User: The target is a DUF732 domain-containing protein from an unclassified Mycoabscvirus: MAALASPAPAHADPVIDYTGKTAPTVCALLDSTPTFGGIAVVGQLIHNDGLTYEAAGRVIKLSIEAFCPRHVALWNRFVDSANSQTPDHTPAVPAPAPTRVA

The starting minibinder is: SLEEAREILEKIIEKLDEKVEKLAAGGGSEAKIERVREVKEALENFVRRRPDYDLTSYRFLASPAESFLKKVESDEIEEKELDPDYLMPRIKN

Predicted structure:
Amino acid sequence: MAALASPAPAHADPVIDYTGKTAPTVCALLDSTPTFGGIAVVGQLIHNDGLTYEAAGRVIKLSIEAFCPRHVALWNRFVDSANSQTPDHTPAVPAPAPTRVA
Amino acid sequence: SLEEAREILEKIIEKLDEKVEKLAAGGGSEAKIERVREVKEALENFVRRRPDYDLTSYRFLASPAESFLKKVESDEIEEKELDPDYLMPRIKN
């Protein structure tokens, strides 16, 4: 057994912890670069900081929804584009009613 | 301090710019050149528009930006990962 503990990625709730620390920065990056490329840059940076690409996507989604909803349309276009490329389990275009936050 | 954190990020941006020039001169792939340029430009836009942003945000960016630079310098990023068609399905959630 090694005498030193290697740094390990935190696996418990990494999305919530990361979002709480980084959402204003994510929002600021998207404000300055509001494109699919901007989303990709944010995802790349989060991944290089130790999260999986899937976790990085959840960080971005939560940051947008909770801190910068002005980017929701961009995010939805990104998801729609990605789903068109990988229609594995994506349901047909749903018609859900918008959920009101009151 | 905020000045020190900003200087670190600005130095990383400068090195990314140098890397873009070297890749272009050395015949690096267009996909890699474009992604490195996109990262550099997004960081530049952030610094230019938010010079008074808090210390935590600059410290947050410095580490992943340096990690990205090191992976570019060591050629550890696969060109496939730089393609939007690869990246988008993985971060859409």

Where does it sit?

Model: Binder helices 2 and 3 cover target T25, A28, L29, V41 and L45, flanked by polar S32, T33 and N48. The binder's C-terminal loop reaches target Y53, G57 and F78. All structures and binding outcomes here are computed predictions, not measurements. Each design edits the best so far, called the template.

User: Would you expect A65L/F68W/E81V/P89L to loosen the binder's hold?

Model: Yes, the predicted hold loosens greatly. Binder F68 rests against target Q44 and N48, while the other three only graze the target. The larger tryptophan may crowd that helix, but the design has no reliable pose to show which edit matters.

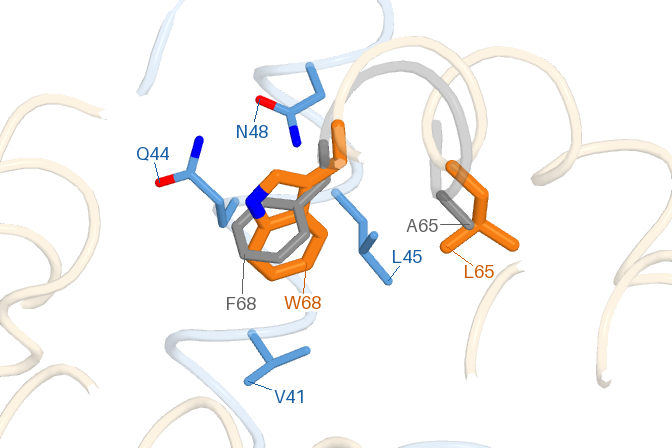
F68W and A65L near target V41, Q44, L45 and N48, with old side chains gray, new ones orange and target residues blue. Dashes in these pictures mark polar contacts in a single prediction; the text counts only contacts that most of the models share.

User: Is N45Y/L87F a gain or a loss for binding?

Model: A large predicted loss. Binder Y45 still touches target S32 but lacks asparagine's hydrogen bond to T33. In the loop, F87 keeps target A40 and loses target Y53. Either ring may be too bulky for its place.

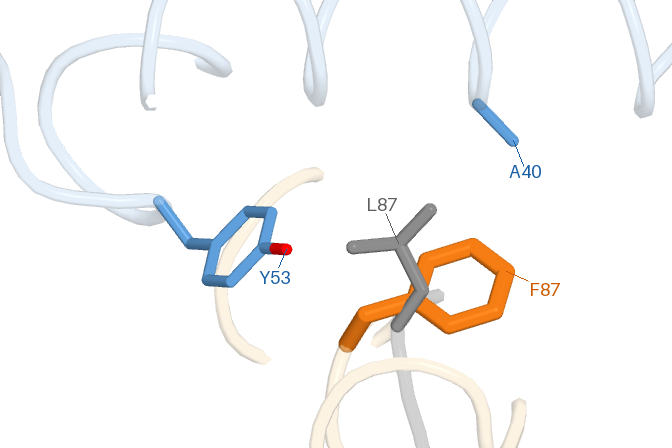
L87F beside target A40 and Y53.

User: Rate D85S/Y86I: helps, hurts, or neutral?

Model: It helps predicted binding and becomes the template. Binder I86 lies against target Y53, where tyrosine has no steady contact, and position 85 stays peripheral. The pose shifts: binder P84 meets target F78, and binder L87 trades target A40 for G43 and G57. The pair seems to seat the loop's nonpolar side chains better.

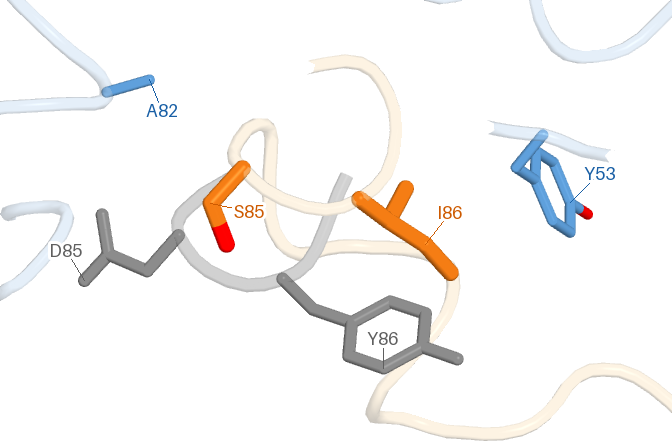
D85S and Y86I near target Y53 and A82, with the old binder overlaid on the new pose.

User: Would you expect F60I/E78K to loosen the hold?

Model: No, the modelled hold tightens, and both edits carry forward. Binder F60 touches target Y18 and T22, whereas I60 touches T22 and T25. A compact branched side chain may fit those threonines better. Binder position 78 has no steady contact either way, though its contribution cannot be separated.

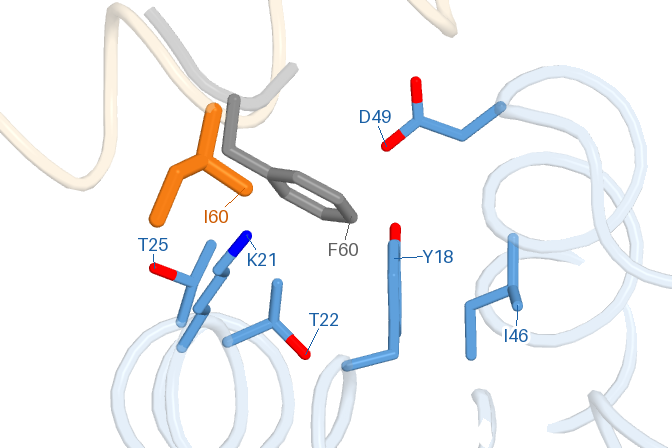
F60I among target Y18, K21, T22 and T25.

User: Is P64L/I86Y a gain or a loss?

Model: A predicted loss. Binder L64 keeps proline's contacts with target L45 and D49, and Y86 still meets target Y53. However, nearby binder S67 loses its packing and hydrogen bond with target N48, so leucine may disturb how helix 3 sits.

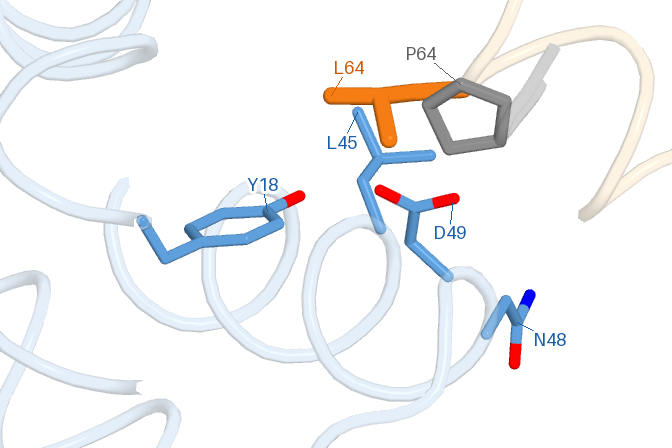
P64L near target L45, N48 and D49.

User: Does F46T/R49A/Y53V/P89A help, hurt, or do neither?

Model: It hurts predicted binding badly. Replacing binder F46 with threonine gains a hydrogen bond to target S32 but gives up L29. Binder A49 loses target S32, V53 only brushes target A28, and position 89 stays marginal. The pose shifts, plausibly because three shortened side chains leave this target helix poorly covered.

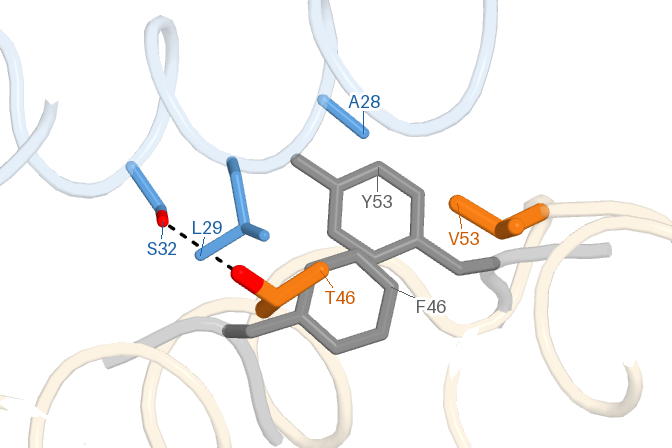
F46T and Y53V beside target A28, L29 and S32.

User: Would A42K/L43H loosen the hold?

Model: Yes, sharply in the prediction. Binder A42 fits against target T33 and V41, and L43 lightly touches target L45. No dependable pose emerges for the design. A long, charged lysine may not fit there, or histidine may upset the binder's own hydrophobic packing.

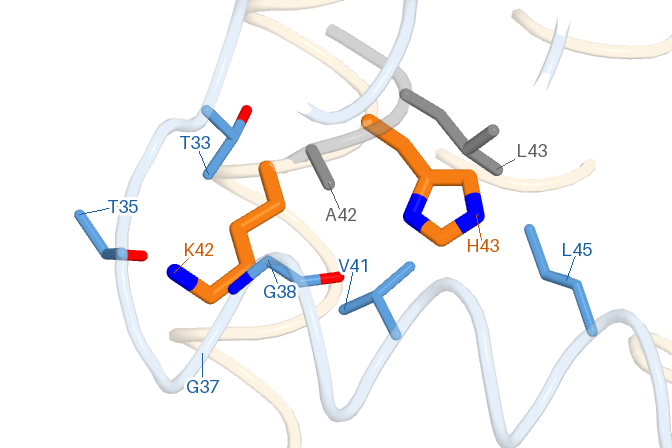
A42K and L43H overlaid on the template's pose, near target T33, V41 and L45.

User: In your view, is R35H/I60E/F68I/K71L a gain or a loss?

Model: A large predicted loss. In the template, binder R35 hydrogen-bonds to target Q44, I60 covers target T22 and T25, F68 lies on target Q44 and N48, and K71 is peripheral. Several contacts are at risk together, and a charge replaces a nonpolar group, but the pose is too uncertain to assign blame.

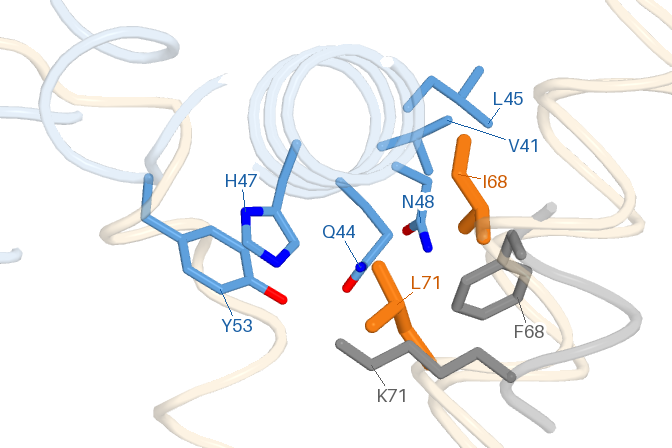
F68I and K71L overlaid on the template's pose, near target Q44, H47 and N48.

User: Rate S63G/K71E/M88R/R90M: helps, hurts, or neutral?

Model: About neutral for predicted binding, so the template stays. Binder R88 gives up methionine's packing on target F78, V79 and A82 for a hydrogen bond to the A82 backbone. Meanwhile, M90 leaves target E54 for G43, Y53, G57 and F78, so one methionine may compensate for the other. Binder E71 adds a hydrogen bond to target N48, and G63 loses only a faint contact.

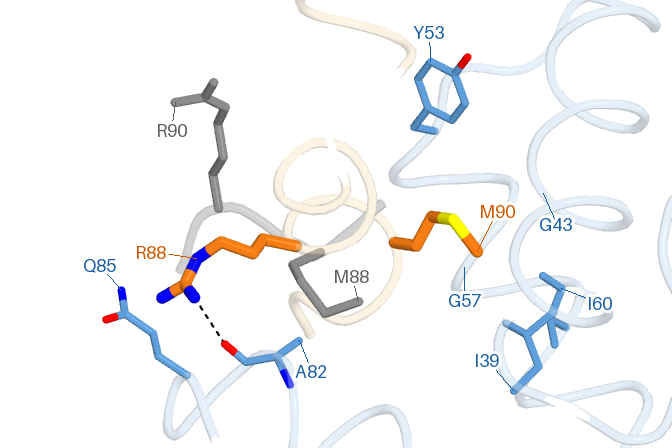
R90M and M88R near target G43, Y53, G57 and A82, with the old binder overlaid on the new pose.

User: Would you expect E38Q/F46Y/E81M/R90N to loosen the hold?

Model: Yes, it is predicted to loosen. Binder positions 38, 46 and 81 keep their partners, but N90 loses arginine's packing and backbone hydrogen bond with target E54. Binder Y53 also leaves target A28. Those losses could matter, as could adding a hydroxyl near nonpolar target L29.

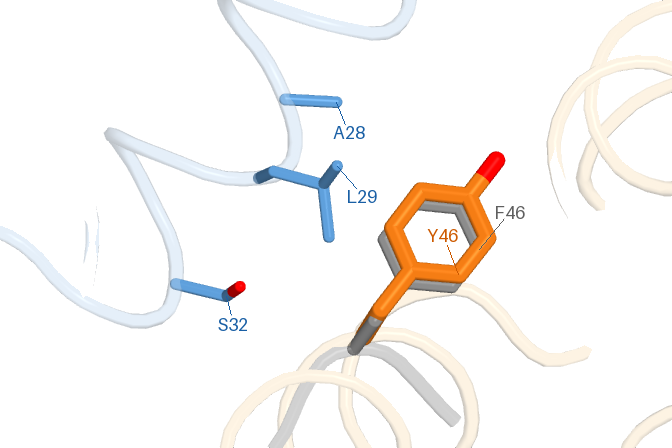
F46Y beside target A28, L29 and S32.

User: Is I60T/E81A a gain or a loss?

Model: A loss, as modelled. Binder T60 still meets target T22 and T25, and A81 still meets target Y53, while binder Y53 loses target A28. The contacts explain little, though both smaller side chains probably bury less surface.

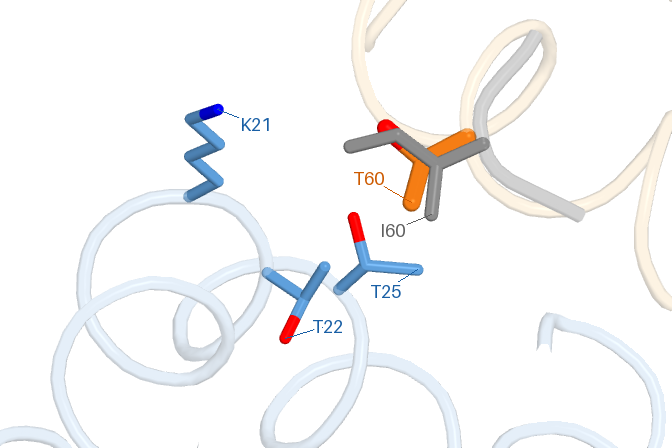
I60T beside target K21, T22 and T25.

User: How does R49V/F68Q rate?

Model: It hurts predicted binding greatly. Binder R49 normally reaches target S32, and F68 spans target Q44 and N48. Valine lacks that reach and glutamine lacks the broad ring, so both helices may lose support. No trustworthy pose is available to check this.

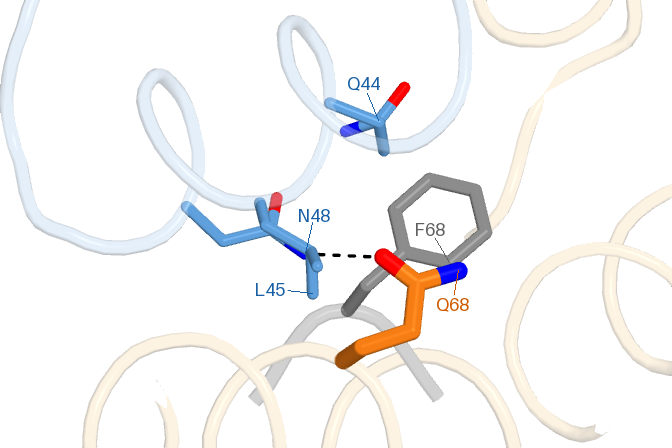
F68Q near target Q44, L45 and N48.

User: Would R49K/E81R loosen the hold?

Model: Yes, the computed hold is far weaker. Binder K49 keeps target S32 and adds a hydrogen bond to its backbone. R81, however, loses target Y53, which binder L82 now touches, and binder M88 leaves target F78. The charge reversal may rearrange the loop, although lysine could share the blame.

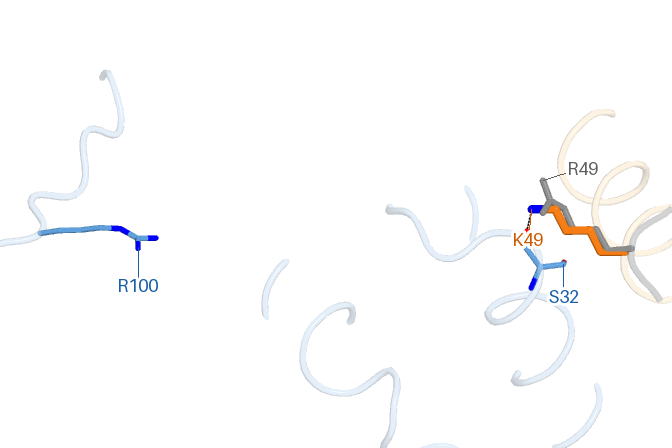
R49K with target S32 and R100.

User: Is E34D/A42V/S63R/I91F a gain or a loss?

Model: A predicted gain, and all four edits enter the template. Binder V42 keeps alanine's contacts with target T33 and V41, perhaps filling the space more fully. Binder positions 34 and 91 still lack steady contacts, and 63 still only skims target D49. Binder S67 gains another hydrogen bond to target N48. No single edit can take the credit.

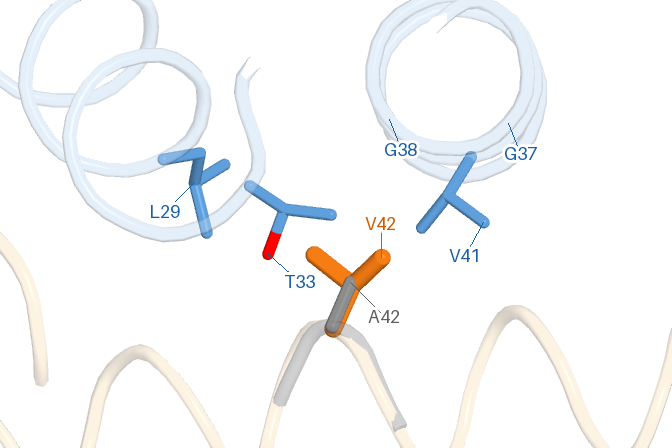
A42V among target L29, T33, G38 and V41.

User: Rate Y53F/P64L: helps, hurts, or neutral?

Model: It hurts, by prediction. Binder F53 picks up target A28, and L64 retains target L45 and D49, but binder S67 loses its hydrogen bonding to target N48. That echoes the earlier P64L design and may outweigh the added packing.

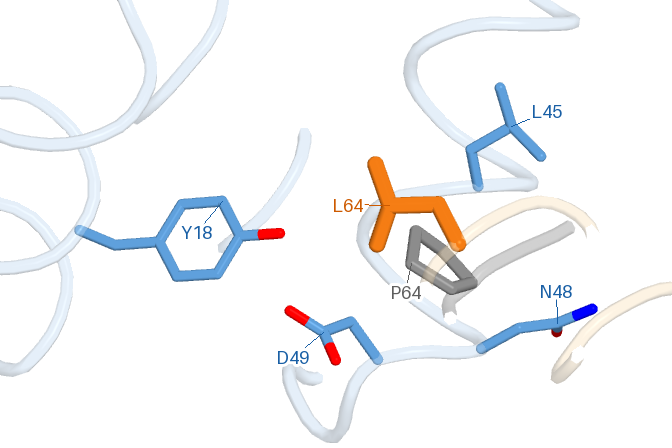
P64L with target Y18, L45, N48 and D49.

User: Would you expect P64L/P84S/L87N/M88L to loosen the hold?

Model: Yes, the modelled hold loosens. Binder L64 keeps its partners, but the pose shifts and the loop sheds contacts. S84 loses target F78, N87 only grazes target Y53, and L88 keeps target F78 without W75 or V79. Polar serine and asparagine probably suit this aromatic patch poorly.

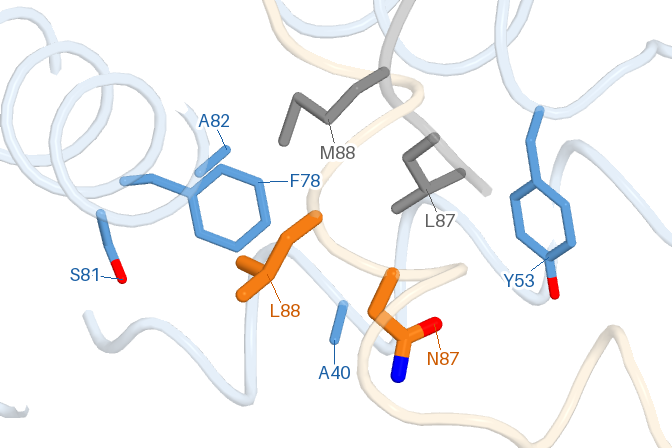
M88L and L87N near target Y53, F78 and A82, with the old binder overlaid on the new pose.

User: Is P64L/S67G a gain or a loss?

Model: A computed loss. Binder L64 again touches target L45 and D49, while G67 has no hydroxyl to hydrogen-bond with target N48. Each design carrying P64L fares worse and weakens that contact, which suggests proline fits better, though P64L never appears alone.

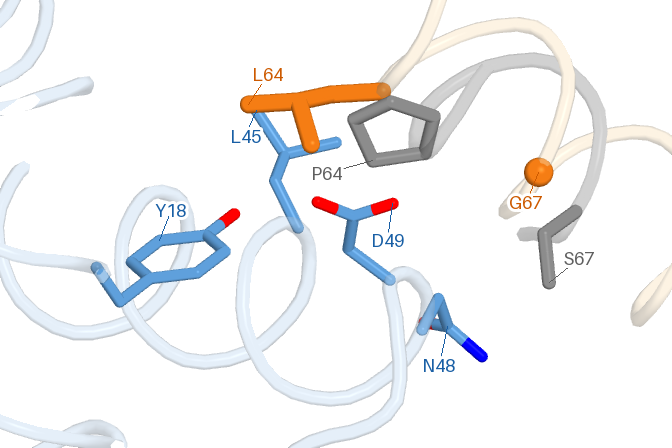
P64L and S67G beside target L45, N48 and D49.

User: Does L61A/E81D/M88L/P89G help, hurt, or do neither?

Model: It hurts predicted binding severely. Binder L61 lies against target T25 and L29, whereas alanine scarcely reaches T25. The shorter D81 loses glutamate's hydrogen bond to target Y53. Binder L88 and G89 keep their predecessors' contacts, but L87 loses target F78. A gap under helix 3 and a more flexible loop are both plausible causes.

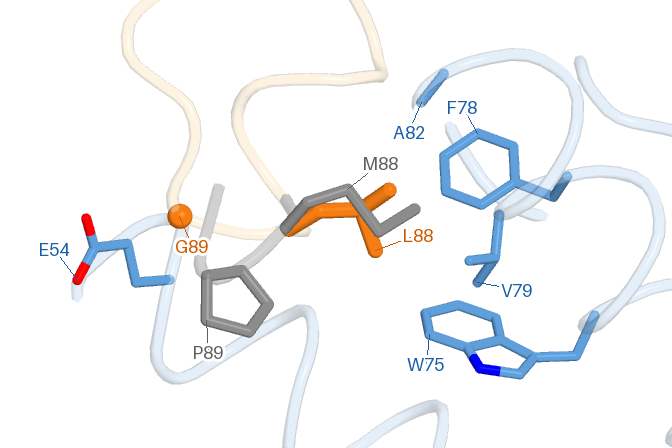
M88L and P89G near target E54, W75, F78 and V79.

User: Which design is best overall?

Model: The one carrying E34D/A42V/F60I/S63R/E78K/D85S/Y86I/I91F, with a confidently modelled interface and far better predicted binding than the start: SLEEAREILEKIIEKLDEKVEKLAAGGGSEAKIDRVREVKEVLENFVRRRPDYDLTSYRILARPAESFLKKVESDEIKEKELDPSILMPRFKN

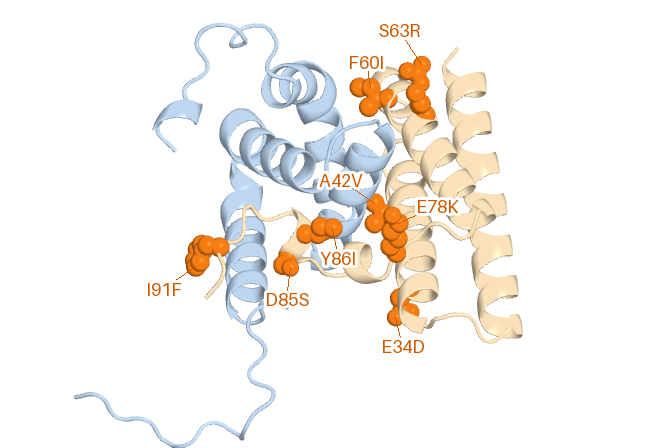
The final complex, with the target pale blue, the binder pale orange and side chains that differ from the start as orange spheres.

User: What does this target want from a binder?

Model: The predictions favor nonpolar side chains across the binder's helices: compact V42 on target T33 and V41, aromatic F46 on target A28 and L29, and aliphatic I60 and L61 along target T22, T25 and L29. Binder P64 covers target L45, and the F68 ring lies over target Q44 and N48. Around these, binder R35, N45, S57 and S67 hydrogen-bond to target Q44, T33, T25 and N48 respectively, while the long binder R49 reaches target S32.

In the binder's loop, they favor nonpolar P84, I86, L87 and M88 over the patch formed by target Y53, W75, F78 and V79, with binder E81 hydrogen-bonding to target Y53.

They disfavor designs that shrink binder 46, 49 or 61, put lysine at 42, make 60 or 87 polar, put leucine at 64, or replace F68. Because every design combines edits, each of these preferences is an inference.